Designing a minibinder for a Mycolicibacterium MEDS domain protein

The target is a MEDS domain-containing protein from Mycolicibacterium, and this sequence may cover just one domain of it: MPEPARPHDHVVNFYDTDDDMVDDVSRFLGAGLSAGEAVVVIATAEHRESLSAKLTAHGIDLAAAGADGRYRCHDAAETLAAFTVDGALSQERFVEVIGGVIADASSGGRHVRAFGEMVALLWADGNVPGALGLEAMWNDLARTAKFSLYCAYPTGIVSRAGDLDGRQRICAEHSGVVAPRG

The starting design is a 65-residue minibinder: SIEEEYKKELEKIKKIIRDYIRQSKGNLAGVKFLAKLGIKDFKEKGLPTKELEKLKEEFLKEAEQ

This is the structural model for those sequences.
Amino acid sequence: MPEPARPHDHVVNFYDTDDDMVDDVSRFLGAGLSAGEAVVVIATAEHRESLSAKLTAHGIDLAAAGADGRYRCHDAAETLAAFTVDGALSQERFVEVIGGVIADASSGGRHVRAFGEMVALLWADGNVPGALGLEAMWNDLARTAKFSLYCAYPTGIVSRAGDLDGRQRICAEHSGVVAPRG
Amino acid sequence: SIEEEYKKELEKIKKIIRDYIRQSKGNLAGVKFLAKLGIKDFKEKGLPTKELEKLKEEFLKEAEQ
């Protein structure tokens, strides 16, 4: 079982199937919504749809949460593009874009839980240094903004031979790791 | 030689996982994951996996300390 998120936690989830990821992430997000926290989802359209369905199946009123500003969704590729300049990630733009999203979600002082897949898009594209840089940008943002972060990578994209150093470095950027059960 | 490659690869993966243990303050799931993928890497290279599979348990004990 994944551990409950703590303030400022940065958890990485390595998953074999979308169902496993959706189960784990929906528990993380659902716990936040049930506690009155805000949730920010930065994911593919398919995963946003699956997560919303799972949260609704768990009895969470997403329409009400959305109207209250506590449930916010953004497309992973579009969001990544918003802070990519000439093919490179801009930390200044990341702080403007992502910092703005987190600040809006934290209205009234509520805690924010964020789920992000932008790092997996970078890794899948062969841009491991970009994925590591983005993980570091998230950690730097957490020094001045209050949120818990859950990142996810498909096992298939991180299992290639010769990537062991990258895998270790990704794990080291996180306060917790959730790995495939089998 | 195959023996030289084996020793080199084994020492490499031991260092990687032990560096992680020192950094992670006992994140057992991460240790299990890195060891599992290291074993997969050895299989794909045609290297023996017995010693690394045994070391996985040692890594877990180290991470708990």

Every structure here, and every gain, loss or tie in binding, is a computed estimate rather than a measurement.

1. The first swap is A29→D, in the binder's second helix. The starting design has no reliable placement on the target, so A29 has no known partners. Predicted binding moves downward. The variant fails to settle into a pose too, which leaves no contacts to explain the drop, and the starting design stays the best so far.

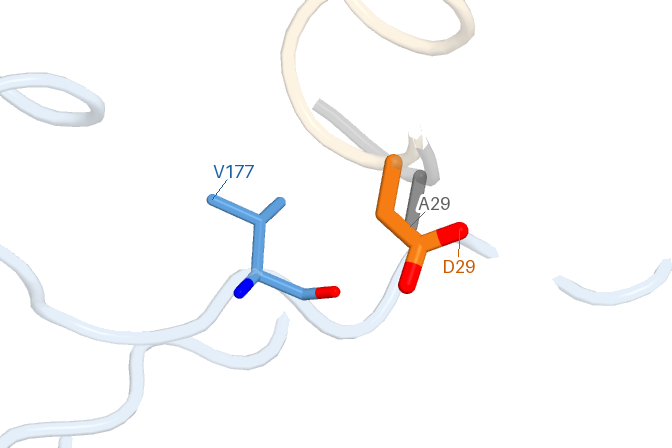
A29→D near the target's V177, with the old side chain in gray, the new one in orange and target residues in blue. These views use one predicted model apiece and draw its polar contacts as dashes; the text counts only contacts that most of the models share.

2. Next is S24→K, in the loop between the binder's helices, where the serine's contacts are likewise unknown. The predicted call is that this does little or nothing to binding. K24 rests against the target's A172 and hydrogen bonds to the backbone of A172 and H174. Lysine is long enough to reach the target, but these contacts bring no clear gain, and the swap is left behind.

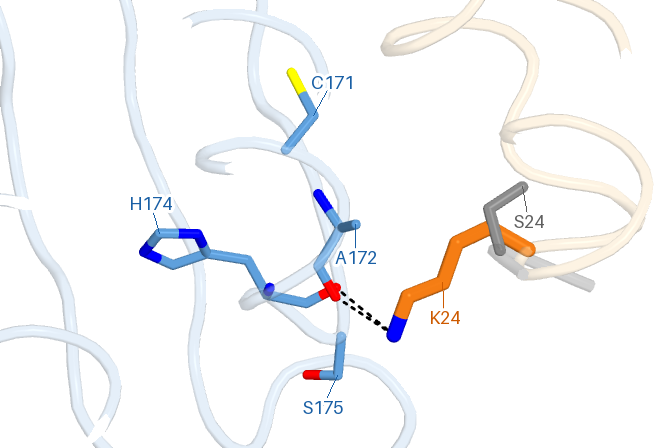
S24→K with the target's C171, A172, H174 and S175.

3. F33→M replaces an aromatic ring in the second helix, again with no dependable contacts to start from. Given this swap, the model expects greatly improved binding. The binder now takes a definite pose, with M33 packed against the target's F14, on a strand, and V177 and P180, on a loop. A flexible methionine can probably mold itself to this hydrophobic patch in a way that a rigid ring cannot. This becomes the best design so far.

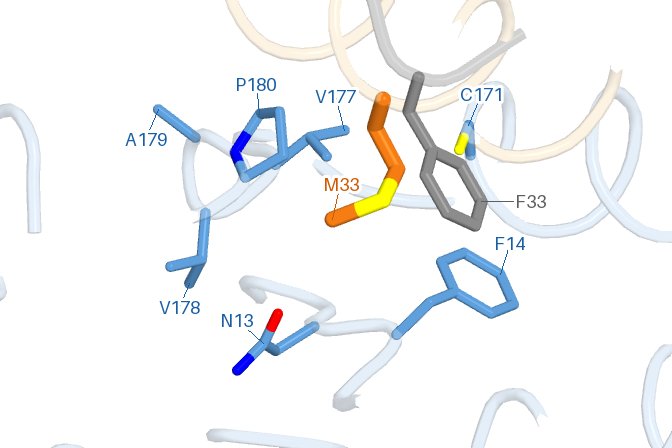
F33→M with the target's N13, F14, C171 and V177 through P180.

4. L37→A shortens a side chain one turn further along that helix, where leucine lies against the target's F14, T155 and R167. Predicted binding heads sharply downward, and the binder no longer has a trustworthy pose. Alanine is probably too small to span those residues, leaving a gap right beside M33. Leucine stays.

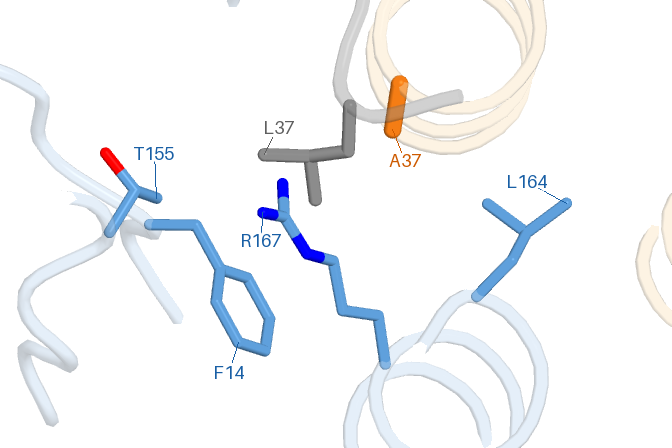
L37→A with the target's F14, T155, L164 and R167.

5. In the first helix, I13→T changes a residue that packs against L164, on a target helix. The prediction is that it enhances binding. T13 only grazes L164, and the binder's Q23 loses a hydrogen bond to the target's Q168, so the contacts don't explain the gain. Threonine keeps isoleucine's branched shape while being smaller and more polar, which may suit the edge of an interface. The best design so far now carries T13 and M33.

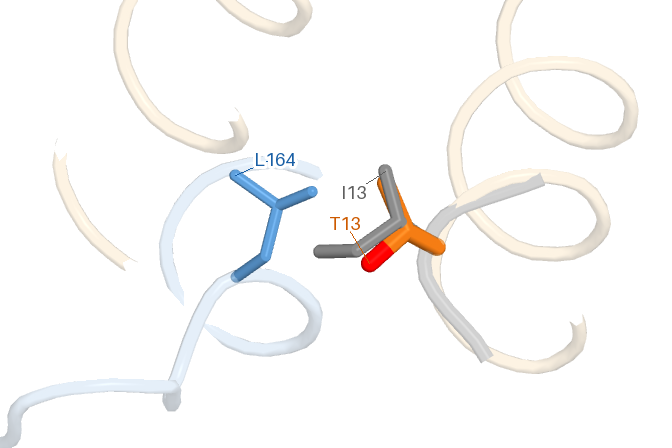
I13→T beside the target's L164.

6. Y20→R, also in the first helix, replaces a ring that lies on the target's Q168 and C171. With this swap, expected binding is greatly diminished. R20 still touches both and adds hydrogen bonds to Q168 and the backbone of C171. Other contacts shift, though: the binder gains a few, while its I17 leaves L164, M33 leaves V177 and L34 leaves C171. The tyrosine ring probably seats the binder in a way that extra hydrogen bonds cannot replace, and it is retained.

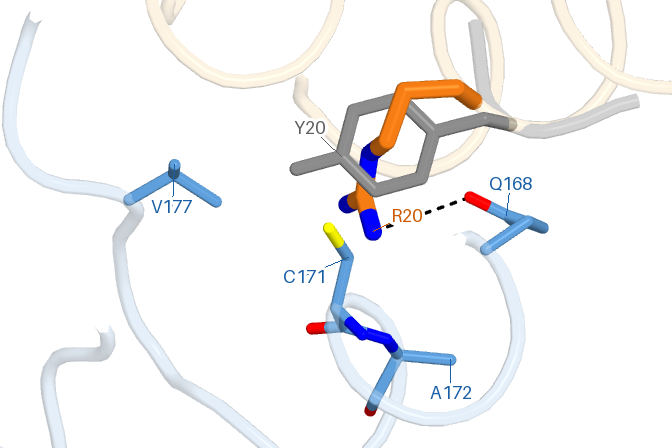
Y20→R with the target's Q168, C171, A172 and V177.

7. This variant combines I16→V in the first helix with L34→M, K36→R and D41→G in the second. The binder's I16 packs against L164, D165 and Q168, and its L34 against R167, Q168 and C171. K36 forms a salt bridge with the target's D16 and touches P180, while D41 forms one with R167 and touches G162. The predicted direction is steeply downward. M34 and R36 keep their predecessors' partners, but V16 no longer reaches D165, and G41 gives up the salt bridge and only skims S159. That lost charge pair, along with glycine's tendency to loosen helices, is a plausible cause, though no single swap can be blamed. None is kept.

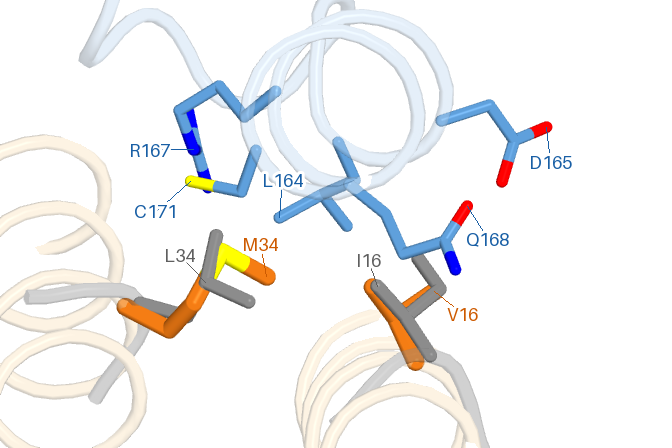
L34→M and I16→V with the target's L164, D165, R167, Q168 and C171.

8. Q23→Y sits at the end of the first helix, where glutamine just brushes the target's Q168 and A172. The model's call is a large reduction in binding, with no reliable pose left. A bulky ring may not fit so near the target helix, although the contacts can't confirm that. The design keeps Q23.

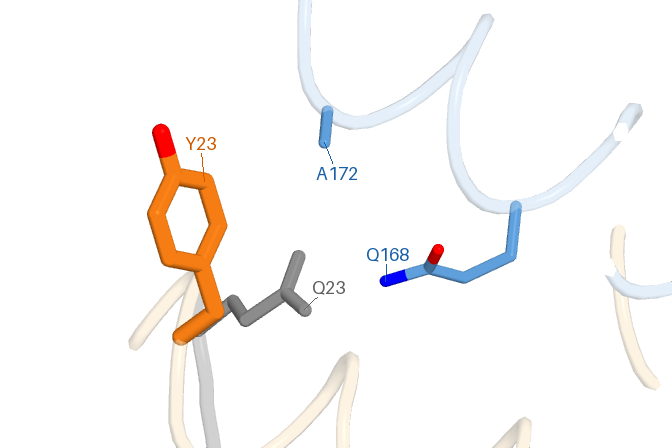
Q23→Y near the target's Q168 and A172.

9. L34→F changes, on its own, the leucine that nestles against the target's R167, Q168 and C171. Given phenylalanine here, the model expects much weaker binding and cannot place the binder with any certainty. Methionine kept those contacts in variant 7, so the likely trouble is the ring's width and stiffness in a snug space. L34 remains.

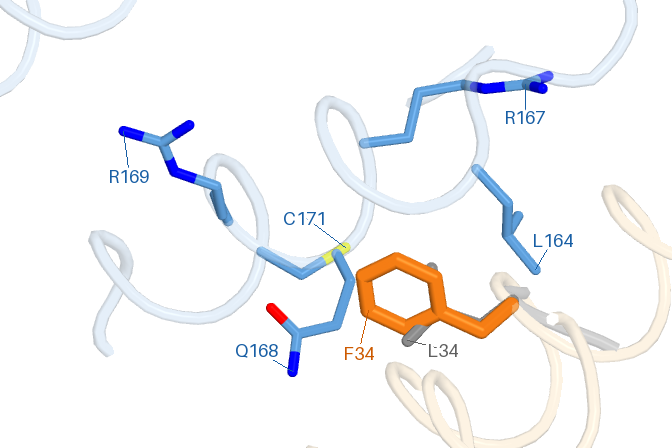
L34→F laid onto the earlier design's pose, with the target's L164, R167, Q168, R169 and C171.

10. K45→R keeps a positive charge late in the second helix, where lysine makes only glancing contact with the target's G162. Predicted binding goes a long way down. R45 has no lasting partner on the target. Elsewhere the binder's L37 picks up V158 and its K40 picks up S159, while its I17 loses L164. That suggests a small shift in pose, but it hardly explains so large a drop. The swap is discarded.

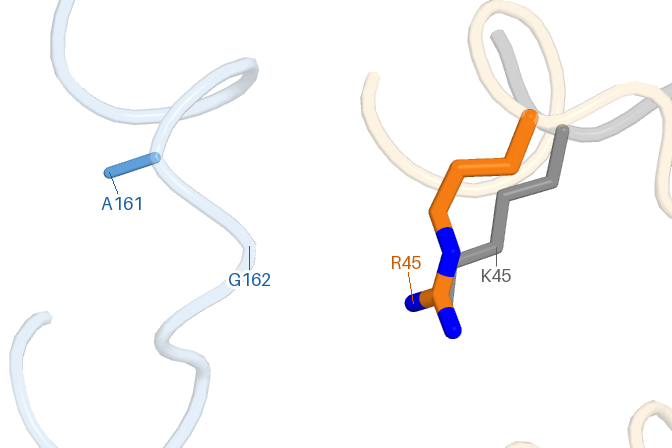
K45→R near the target's A161 and G162.

11. A29→D comes up again, now in the design with T13 and M33, where the alanine touches the target's A179. This time the swap is predicted to enhance binding. D29 touches the same residue and forms no new bond, so the contacts offer no reason. Aspartate often stabilizes the start of a helix, which might help once the binder is docked. Since the same swap scored poorly in variant 1, any benefit seems to depend on the surrounding design. D29 joins the best design so far.

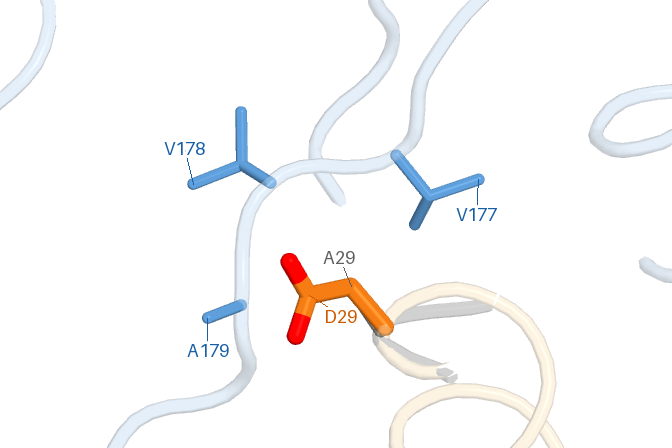
A29→D with the target's V177, V178 and A179.

12. S24→K also returns, replacing a loop serine that has no consistent contact with the target. The model expects binding to be essentially unaltered. K24 again lies against the target's A172 and hydrogen bonds to the backbone of H174. The cost of pinning down a flexible, water-exposed side chain may cancel what these contacts provide. The best design so far keeps its serine.

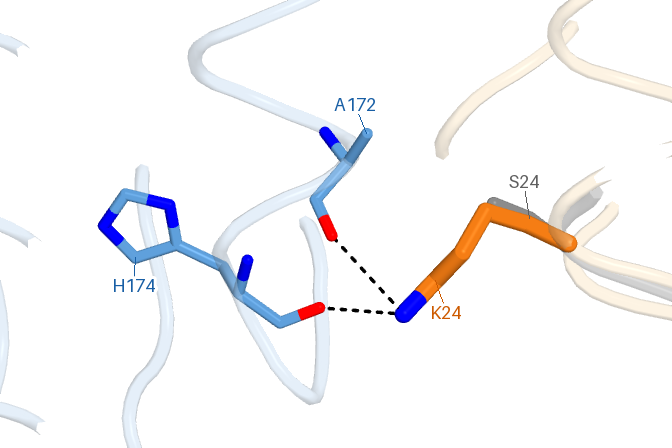
S24→K with the target's A172 and H174.

13. D29→E, G30→D, M33→I and K40→L arrive together in the second helix. On the target, D29 touches A179, G30 sits just within reach of V177, M33 covers F14, V177 and P180, and K40 leans on T155. Predicted binding falls steeply, and no dependable pose survives. An aspartate at 30 could crowd a charge against hydrophobic V177, and branched isoleucine may lack methionine's reach. Their effects can't be separated from those of the other swaps, and the whole set is dropped.

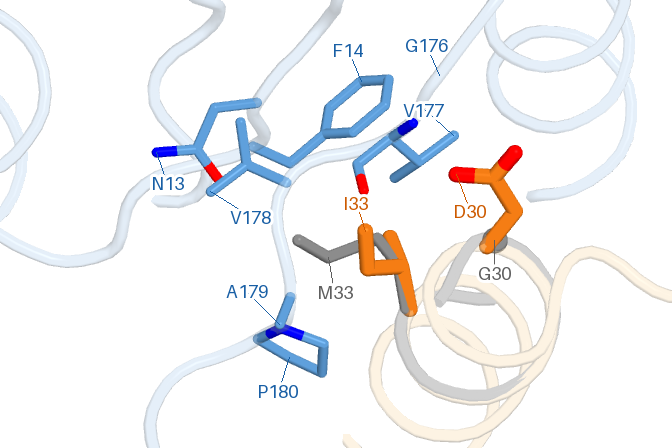
M33→I and G30→D laid onto the earlier design's pose, with the target's N13, F14 and G176 through P180.

14. This variant brings Y6→T in the first helix, S24→K and N27→Q in the loop, and L28→V at the start of the second helix. Of the old residues, only N27 meets the target, lightly brushing S175, G176 and V177. The predicted call is enhanced binding. Q27 hydrogen bonds to the backbone of S175, K24 makes its familiar contacts with A172 and H174, and the binder's Y20 now reaches A172 too. T6 and V28 stay clear of the target. Glutamine's extra length may help fasten the loop, but it was never tried alone, and K24 by itself made little difference. All four swaps enter the best design so far.

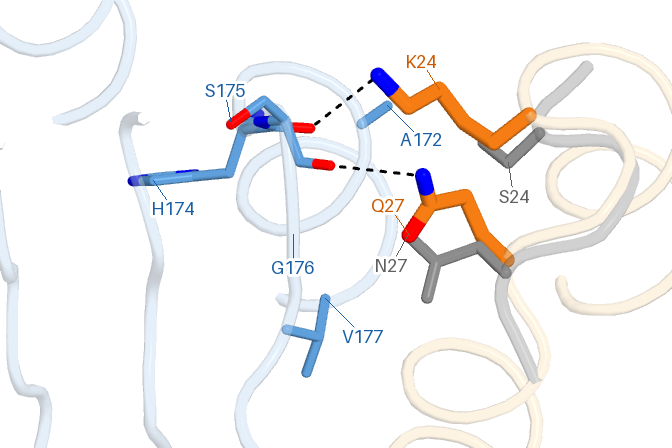
N27→Q and S24→K with the target's A172, H174, S175, G176 and V177.

15. Q27→F replaces the loop glutamine that hydrogen bonds to the backbone of the target's S175. Given this swap, expected binding is far weaker. F27 rests on S175 but its ring cannot make that bond, and the backbone of the binder's I16 also loses a hydrogen bond to Q168. The exposed target backbone probably prefers a polar partner, so Q27 stays.

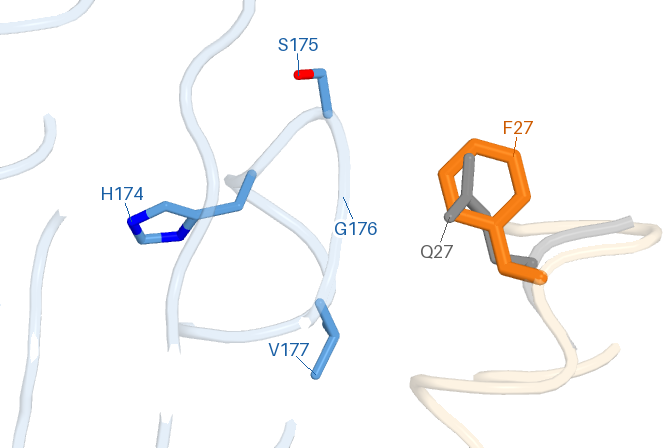
Q27→F with the target's H174, S175, G176 and V177.

The overall best is variant 14, which carries Y6→T, I13→T, S24→K, N27→Q, L28→V, A29→D and F33→M. It has a confidently modelled interface and is predicted to bind far better than the starting design.

Its sequence is: SIEEETKKELEKTKKIIRDYIRQKKGQVDGVKMLAKLGIKDFKEKGLPTKELEKLKEEFLKEAEQ

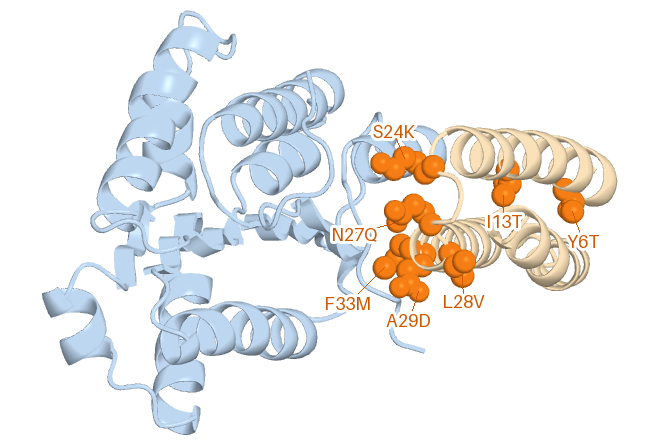
The final complex, with the target in pale blue, the binder in pale orange and the side chains that differ from the start as orange spheres.

For this target, the predictions favor a hydrophobic center built from the binder's second helix. Position 33 does best with a flexible methionine against the target's F14, V177 and P180, and position 37 needs the reach of leucine to cover F14, T155 and R167. A leucine at 34, with I16 and an aromatic Y20 from the first helix, grips the target helix that runs from L164 to A172.

Around that center, the favored design is polar. The binder's K36 pairs with the target's D16 and its D41 with R167, though neither salt bridge was tested alone. Glutamine at 27 bonds to the backbone of S175, while lysine at 24 appears optional. Threonine suits 13, and aspartate suits 29 in a design that already docks.

The predictions argue against phenylalanine at 27, 33 or 34, tyrosine at 23, alanine at 37, and arginine at 20 or 45. They also caution against choosing a swap just because it adds hydrogen bonds: on this surface, a side chain's size and shape seem to matter more.